# A nanobody against the ATP-binding sugar transporter Gifsy-2

The starting design is a nanobody that lays its three binding loops, the CDRs, across a helix and the neighbouring strands of its target, the ATP-binding sugar transporter Gifsy-2 from Enterobacterales. All structures and binding outcomes here are predictions, with no experiment behind them.

Target sequence: MRAFNESQLNVFLNAFGQSIETSTGITFTGIVEVIPVSIDTGGGGFIEGEETYVSAKKADIVTAGVTINSVLIIEGENFVVYNIVDDLSGMVNVYYRTEQGQSFAENY

Starting design: EVQLVESGGGLVQPGRSLTLSCAASGFTLSLYIMGWYRQAPGKQRELVALIAEGRVLYADSVKGRFTISRDNAKNSIYLQMNSLRPEDTALYYCAKLPRGTYTMDEDMIDYWGQGTQVTVSS

The predicted pose of the binder on its target:
């Protein structure tokens, strides 16, 4: 496992990050990533979808109190956190989706 | 297969301009942070510029003189180098960063081009 250099993380966050707000009004800077995924339809086929996460400093995620089911406001839209992955890089990957997408996943 | 092919290098006089091109194949360039690195003789490879989704990052030594750009239709990135100086003499490499990698360290780059030589000399 490798940790990123903190000075370089700050440079990347400053250049590529955006402001993310929690429902409690706390903001942090994160880099939004979109991952193409294949979704099994259960009928013998796959559809193309996307998973989205925001990478942010671990300390900022802790300070903001972000946990599973937290609501994030990103570019004026509400999203629900469904997974949080700490790969020990110094960054935490917070996976989120719309309320409609969350309701679909919870009913599966 | 991932390939990065640089072109546009050459010998130029100080103060002149060059444009480097990097054509990518085997992946969708717009999904990744892409960049230019350079290596002068006897030195380590160093970052020149990075580009992602409409945002850019420049090394301080080239800020204001170099411009990185991207053409998604051609799956290519470019480096416009203006006001070239002798210290810009180097082998210039196109680089693809893996997803979730936020470092300038060359050891963490997953793919490099073969490089294109830029020589700035009178």
């Amino acid at each position: 496992m490798r940790a990123f250099n903190e000075s370089q993380l700050n440079v990347f966050l400053n250049a590529f990050g955006q402001s993310i707000e929690t429902s409690t009004g706390i903001t942090f800077t994160g880099i939004v990533e979109v991952i193409p995924v294949s979704i099994d339809t259960g009928g013998g086929g796959f559809i193309e979808g996307e998973e989205t996460y925001v990478s942010a400093k671990k300390a900022d995620i802790v300070t903001a109190g972000v946990t599973i089911n937290s609501v994030l406001i990103i570019e004026g839209e509400n999203f629900v956190v469904y997974n949080i992955v700490d790969d020990l890089s110094g960054m935490v990957n917070v996976y989120y989706r719309t309320e409609q997408g969350q309701s679909f996943a919870e009913n599966y | 297969e991932v390939q990065l092919v640089e072109s546009g290098g050459g010998l130029v006089q100080p103060g002149r301009s060059l444009t480097l091109s990097c054509a990518a194949s085997g992946f969708t360039l717009s999904l990744y942070i892409m960049g230019w690195y350079r290596q002068a003789p006897g030195k380590q490879r160093e970052l020149v510029a990075l580009i992602a989704e409409g945002r850019v990052l420049y090394a301080d030594s080239v800020k204001g003189r170099f411009t990185i750009s991207r053409d998604n239709a051609k799956n290519s990135i470019y480096l416009q180098m203006n006001s070239l100086r002798p210290e810009d003499t180097a082998l210039y490499y196109c680089a693809k960063l893996p997803r979730g990698t936020y470092t300038m360290d060359e050891d963490m780059i997953d793919y490099w081009g073969q490089g294109t030589q830029v020589t700035v000399s009178s």

Residues are numbered sequentially along each chain, not by an antibody scheme. Binder Ile33, Leu50, Ala52, Leu57, Leu97 and Met104 cover the hydrophobic face of the target helix, formed by Val11, Phe12, Ala15 and Phe16. Binder Arg55 sits at one end of this helix, with Thr103 and Asp105 toward the other. Binder Leu31 and Arg99 meet an adjacent strand, and Tyr102 reaches between helix and strands. Each round mutates the parent, meaning the best design so far, and is compared with it.

## The loops facing the target's strands

Round 1 makes p.Gly100Ala in CDR3, where the glycine only grazes target Phe4, Glu33 and Tyr53. The predicted loss is large, and the parent stays. The variant cannot be placed on the target with confidence. Such faint contacts explain little, but the loop may need glycine's backbone freedom or lack room for a methyl group.

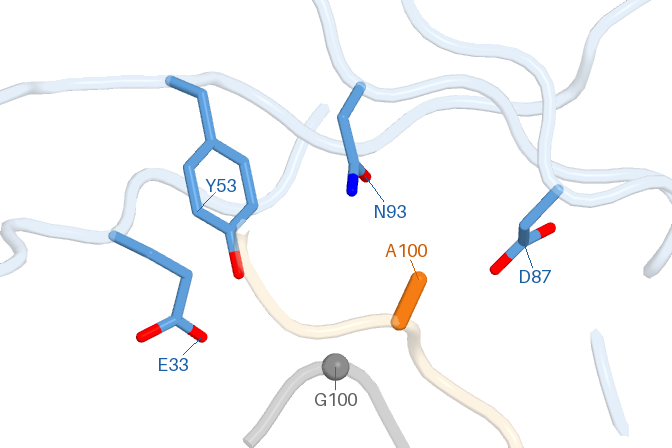
The p.Gly100Ala site, with the old residue gray, the new side chain orange, and target Glu33, Tyr53, Asp87 and Asn93 blue. The close-ups each come from a single predicted structure, whose polar contacts are dashed; only those that persist from model to model count as bonds in the text.

Round 2 tests p.Glu53Asn in CDR2, replacing a glutamate with no consistent target contact. Computed binding goes up, and this variant becomes the parent. Binder Asn53 hydrogen-bonds to the backbone of target Val32. A short, neutral amide can both donate and accept hydrogen bonds, which probably suits an exposed strand better than a carboxylate does.

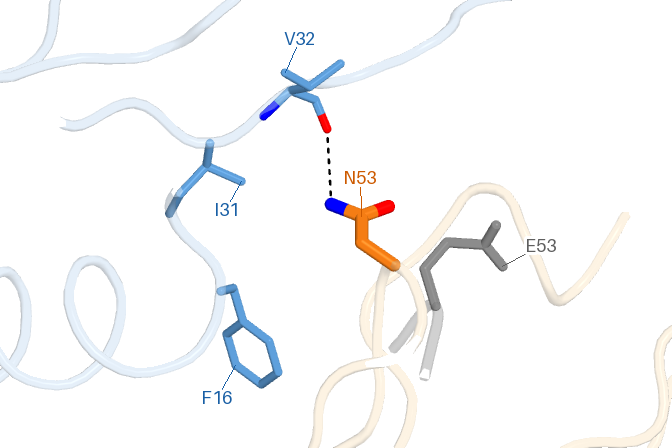
The p.Glu53Asn site with target Phe16, Ile31 and Val32.

In round 3, p.Arg99Leu replaces a CDR3 arginine that hydrogen-bonds to the backbone of target Val34 and rests against target Ile35 and Tyr53. The mutation is predicted to be deleterious and is dropped. Leucine merely brushes those residues and target Glu33, presumably because it has neither arginine's reach nor its side-chain donors.

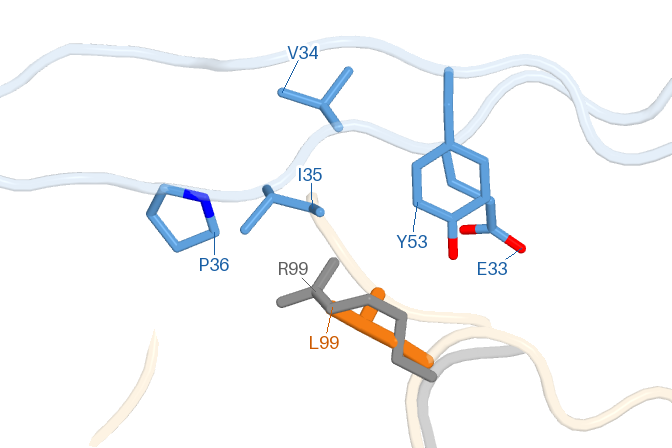
The p.Arg99Leu site with target Glu33, Val34, Ile35, Pro36 and Tyr53.

Round 4 brings p.Leu31Asp to CDR1, where the leucine leans on target Pro36. Computed binding goes down, so leucine stays. Aspartate finds no lasting partner on the target. A short, charged group is probably a poor cover for proline's nonpolar ring.

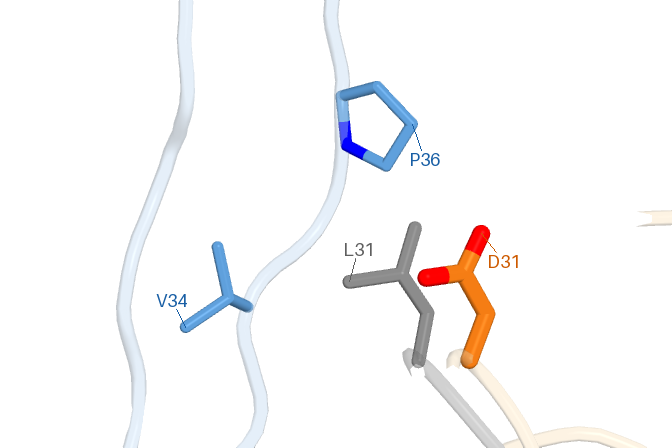
The p.Leu31Asp site beside target Val34 and Pro36.

## The helix face and its borders

Round 5 makes p.Leu57Tyr in CDR2, at a leucine lying against target Val11 and Ala15. The result is a large predicted loss. Tyrosine keeps only the Val11 contact, while binder Asn53 loses its bond to target Val32 and binder Tyr102 leaves target Phe4. These wider changes suggest that the bulky ring shifts the whole nanobody.

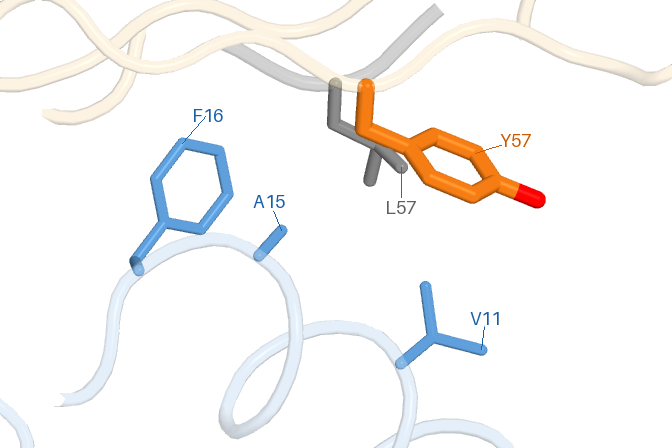
The p.Leu57Tyr site with target Val11, Ala15 and Phe16.

Round 6 tests p.Tyr102Arg in CDR3. The tyrosine nestles among target Phe4, Leu9, Phe12, Ile31, Ser55 and Met91, and hydrogen-bonds to target Glu33. Computed binding falls sharply, and no reliable binding mode emerges. Although arginine could in principle pair with the glutamate, burying its charge in a largely hydrophobic pocket is likely too costly.

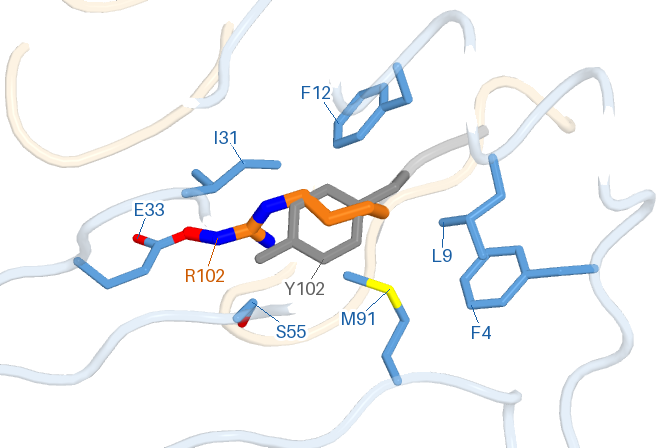
The p.Tyr102Arg site among target Phe4, Leu9, Phe12, Ile31, Glu33, Ser55 and Met91.

In round 7, p.Arg55Met changes a CDR2 arginine that lies on target Phe16 and hydrogen-bonds to the backbone of target Gly17. This is predicted to be strongly deleterious, and the nanobody's placement becomes uncertain. Methionine resembles arginine's nonpolar stem but lacks its charged tip, which plausibly suits the free carbonyls at the helix's C-terminal end.

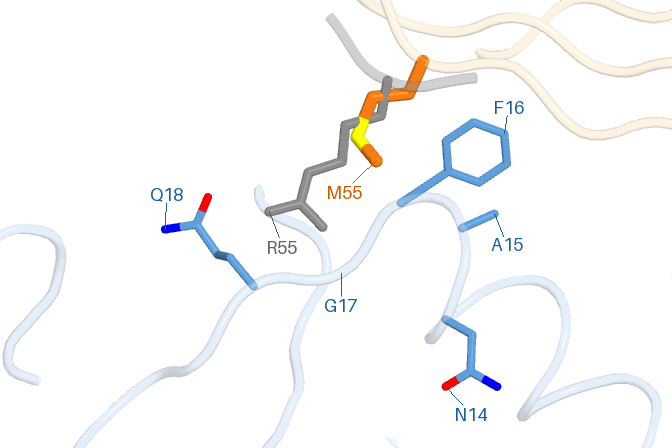
The p.Arg55Met site with target Asn14 through Gln18.

Round 8 introduces p.Leu50Lys in CDR2, where leucine touches target Phe12 and Phe16. A large predicted loss follows, with no dependable model of the complex. The likely cause is that lysine's charge must give up water against the rings without an acidic partner to compensate.

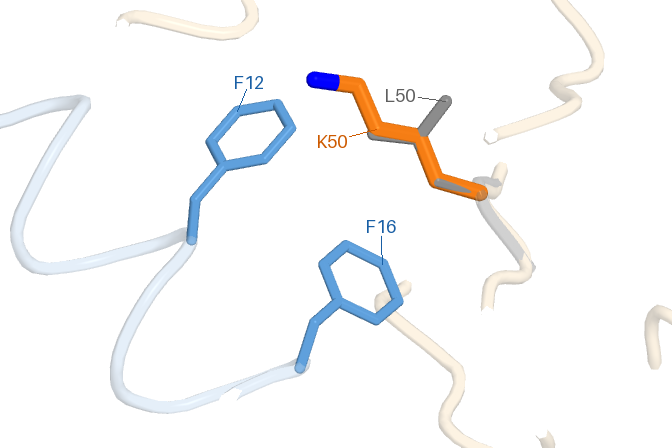
The p.Leu50Lys variant laid onto the parent's pose, with target Phe12 and Phe16.

## Where helix and strands meet

Round 9 combines p.Arg99Asp and p.Tyr102Phe. The arginine contacts target Val34, Ile35 and Tyr53, and the tyrosine fills its pocket while bonding to target Glu33. Computed binding drops steeply, and the variant has no trustworthy placement. Aspartate may repel that glutamate, and phenylalanine has no hydroxyl to offer it, but the effects cannot be separated.

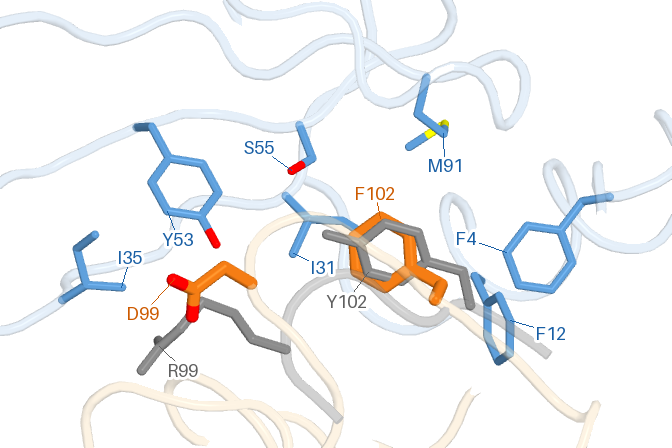
The p.Arg99Asp and p.Tyr102Phe sites with target Phe4, Phe12, Ile31, Ile35, Tyr53, Ser55 and Met91.

Round 10 makes p.Leu97Asp at a CDR3 leucine that presses on target Phe12. The mutation is predicted to be highly deleterious, leaving the complex poorly defined. As at binder position 50, a charge probably fares badly against the aromatic face of the helix.

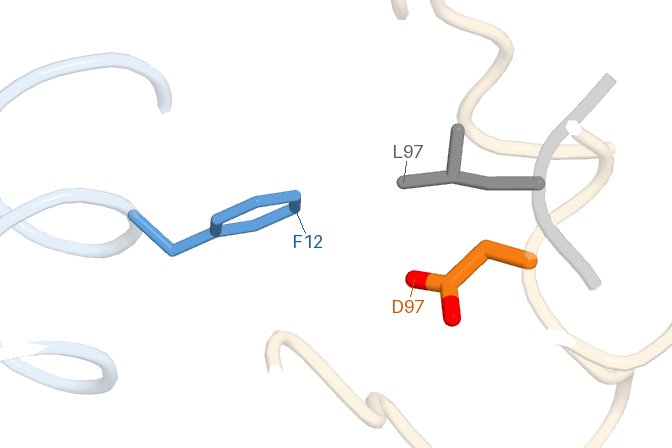
The p.Leu97Asp site beside target Phe12.

In round 11, p.Asn53Leu replaces the asparagine bonded to the backbone of target Val32. The predicted loss is large, and no convincing fit is found. Leucine's side chain cannot make that bond, yet the starting design docked without it. A branched, nonpolar group may therefore also crowd the polar backbone or cut it off from water.

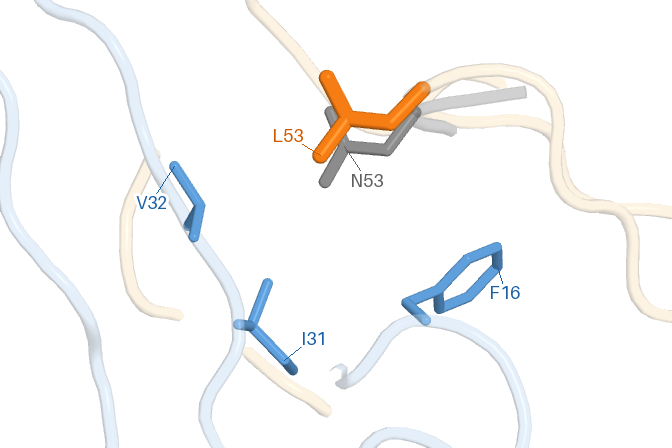
The p.Asn53Leu site with target Phe16, Ile31 and Val32.

Round 12 pairs p.Tyr102Glu, at the pocket tyrosine, with p.Met104Pro. The methionine touches target Val11 and Phe12, and its backbone hydrogen-bonds to target Gln8. Computed binding goes far down, with no credible docked arrangement. Glutamate would bring a like charge near target Glu33, while proline restricts the loop and has no backbone NH. Either or both could be responsible.

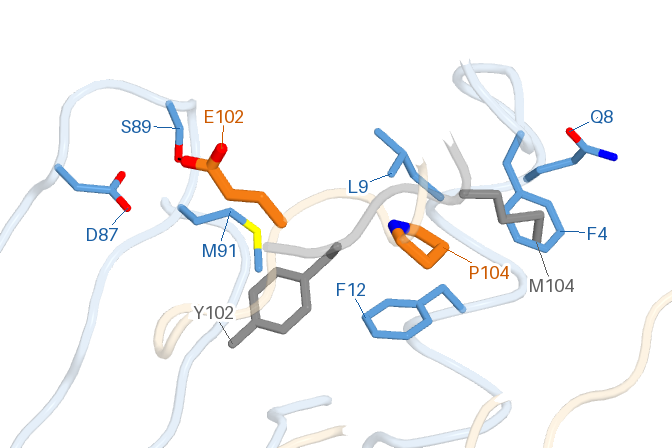
The p.Tyr102Glu and p.Met104Pro sites with target Phe4, Gln8, Leu9, Phe12, Asp87, Ser89 and Met91.

Round 13 tests p.Gly100His at the glycine that skims target Phe4, Glu33 and Tyr53. It brings a large predicted loss and an unresolved binding mode. That small and large replacements both do poorly supports a need for glycine in this loop. The parent still carries only p.Glu53Asn.

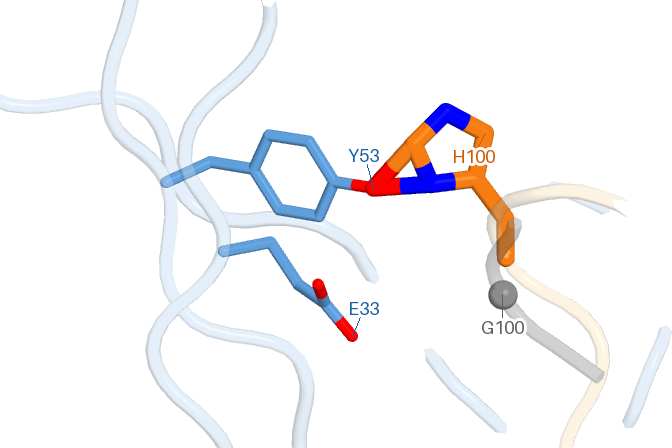
The p.Gly100His site with target Glu33 and Tyr53.

## CDR3 near target Gln8

Round 14 combines p.Thr103Asn and p.Met108Asn. The threonine hydrogen-bonds to target Gln8, whereas the methionine has no persistent target contact. The pair is predicted to be beneficial, and both mutations enter the parent. Binder Asn103 only grazes target Asn5, Gln8 and Phe12, and binder Asn108 still has no steady partner. Elsewhere, binder Arg99 gains a salt bridge to target Glu33 and binder Asp105 a hydrogen bond to target Gln8, while binder Tyr102 loses touch with target Phe4. The loop may settle differently, though neither mutation can be credited alone.

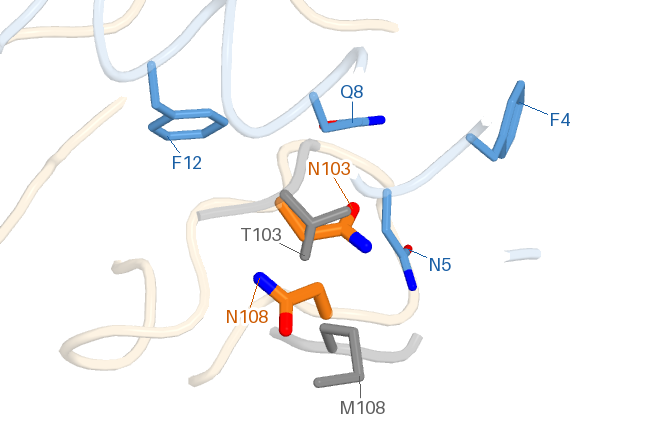
The p.Thr103Asn and p.Met108Asn sites with target Phe4, Asn5, Gln8 and Phe12.

In round 15, p.Asp105Lys reverses the charge of the aspartate now bonded to target Gln8. Computed binding declines sharply, and the variant cannot be reliably positioned. Aspartate probably accepts a hydrogen bond from the glutamine amide, something the longer, positive lysine side chain cannot do.

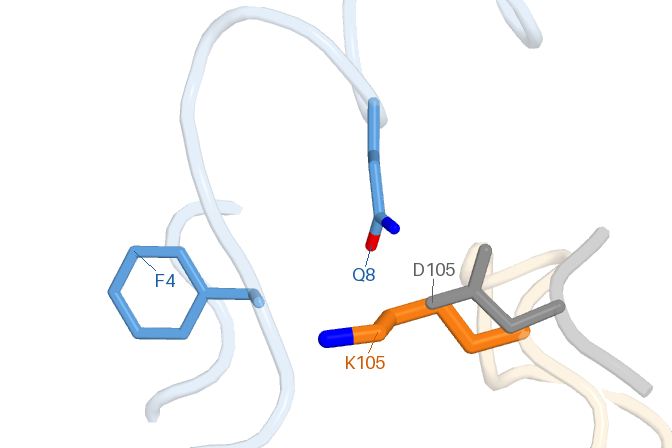
The p.Asp105Lys site with target Phe4 and Gln8.

## Around target Phe16

Round 16 makes p.Arg55His. In this parent, the arginine lies on target Phe16 and hydrogen-bonds to the backbone of target Phe16 and Gly17. The change is predicted to be strongly deleterious. Histidine keeps the packing but not the bonds, and binder Met104 stops resting against target Gln8. The shorter, mostly neutral ring seems a poor match for the helix end.

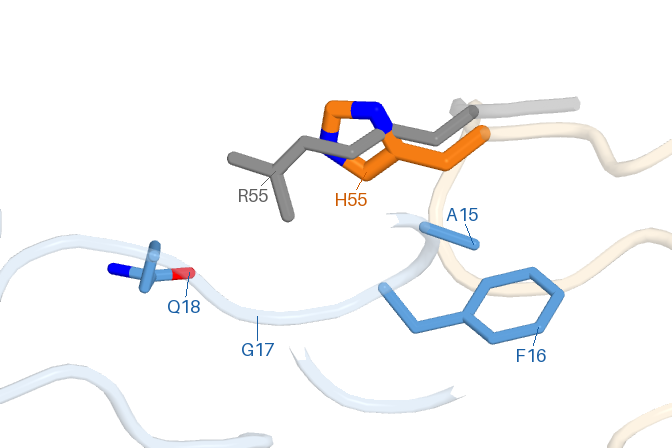
The p.Arg55His site with target Ala15, Phe16, Gly17 and Gln18.

Round 17 joins p.Arg55Ile, at that same arginine, with p.Tyr102Leu. Here the tyrosine contacts target Leu9, Phe12, Ile31, Ser55 and Met91, with hydrogen bonds to target Glu33 and Ser55. The outcome is a large predicted loss, without a well-defined complex. Both replacements are shorter and lack polar tips, suggesting that hydrophobicity alone is insufficient at one or both sites.

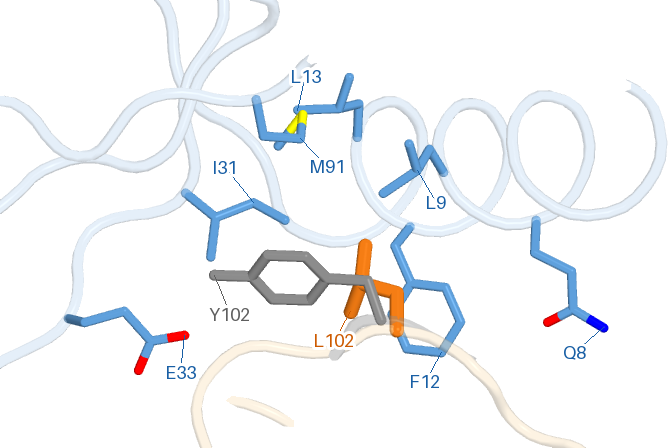
The p.Tyr102Leu site, with the variant laid onto the parent's pose, among target Gln8, Leu9, Phe12, Leu13, Ile31, Glu33 and Met91.

Round 18 introduces p.Ala52His in CDR2, where alanine touches target Phe16. There is a predicted gain, and the mutation is carried forward. Histidine keeps that contact and also reaches target Glu33, lying against it and hydrogen-bonding to it. The ring probably fills spare room between an aromatic and an acidic neighbour. Binder Arg55 gains contact with target Ala15 but loses its bond to target Gly17, and binder Arg99 gives up its salt bridge to target Glu33, so neither lost interaction appears indispensable.

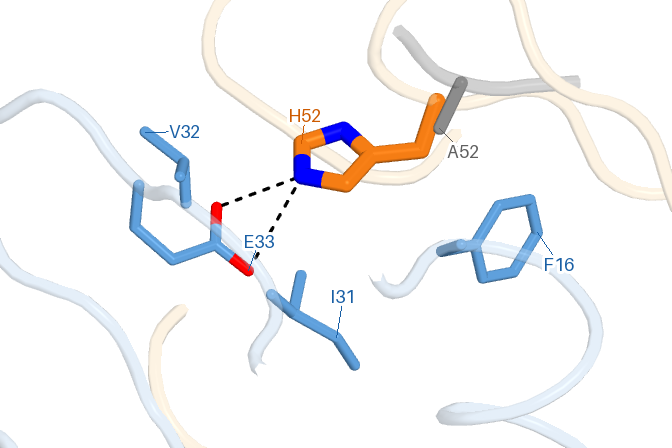
The p.Ala52His site with target Phe16, Ile31, Val32 and Glu33.

Round 19 tests p.Leu50Ile at the leucine against target Phe12 and Phe16. Computed binding goes down by a wide margin, and the parent stays. Isoleucine touches the same rings, so its own contacts do not explain the result. Binder Arg55 loses target Ala15, however, and binder Asn103 loses a hydrogen bond that it makes to target Gln8 in this parent. Branching nearer the backbone may alter how the nanobody sits.

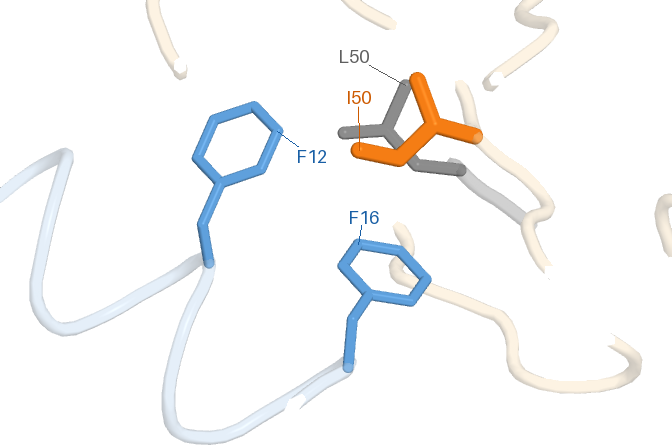
The p.Leu50Ile site with target Phe12 and Phe16.

## The whole interface

The best design comes from round 18 and carries p.Ala52His, p.Glu53Asn, p.Thr103Asn and p.Met108Asn. Its computed binding is far better than that of the starting design, and its interface is modelled with confidence.

Final design: EVQLVESGGGLVQPGRSLTLSCAASGFTLSLYIMGWYRQAPGKQRELVALIHNGRVLYADSVKGRFTISRDNAKNSIYLQMNSLRPEDTALYYCAKLPRGTYNMDEDNIDYWGQGTQVTVSS

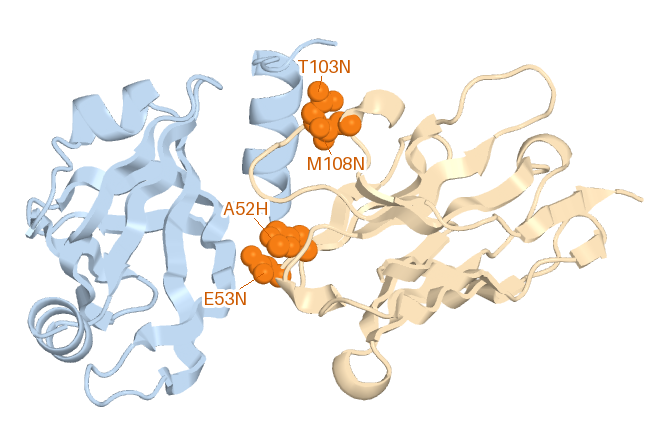
The final complex, with the target pale blue, the binder pale orange, and side chains that differ from the start as orange spheres.

The predictions favor a closely fitted hydrophobic cover for the target helix. Binder Ile33, Leu50, Leu97 and Met104 surround target Phe12, binder Leu50 also meets target Phe16, and binder Leu57 covers target Val11 and Ala15. Binder position 102 is best served by tyrosine, with a ring for the pocket and a hydroxyl for target Glu33, although only arginine was tried there on its own.

Around this core, the predictions favor polar side chains of suitable reach: binder His52 for target Glu33, binder Asn53 and Arg99 for the strand backbone, binder Arg55 at the helix end, and binder Asp105 for target Gln8. They also favor binder Leu31 against target Pro36, and binder Asn103 and Asn108 as a pair.

The changes to avoid, on these predictions, are charges at binder positions 31, 50, 97 and 102, nonpolar replacements at 53, 55 and 99, a charge reversal at 105, and a side chain at 100. Shape appears to matter as much as chemistry, since tyrosine at 57 and even isoleucine at 50 bring large predicted losses.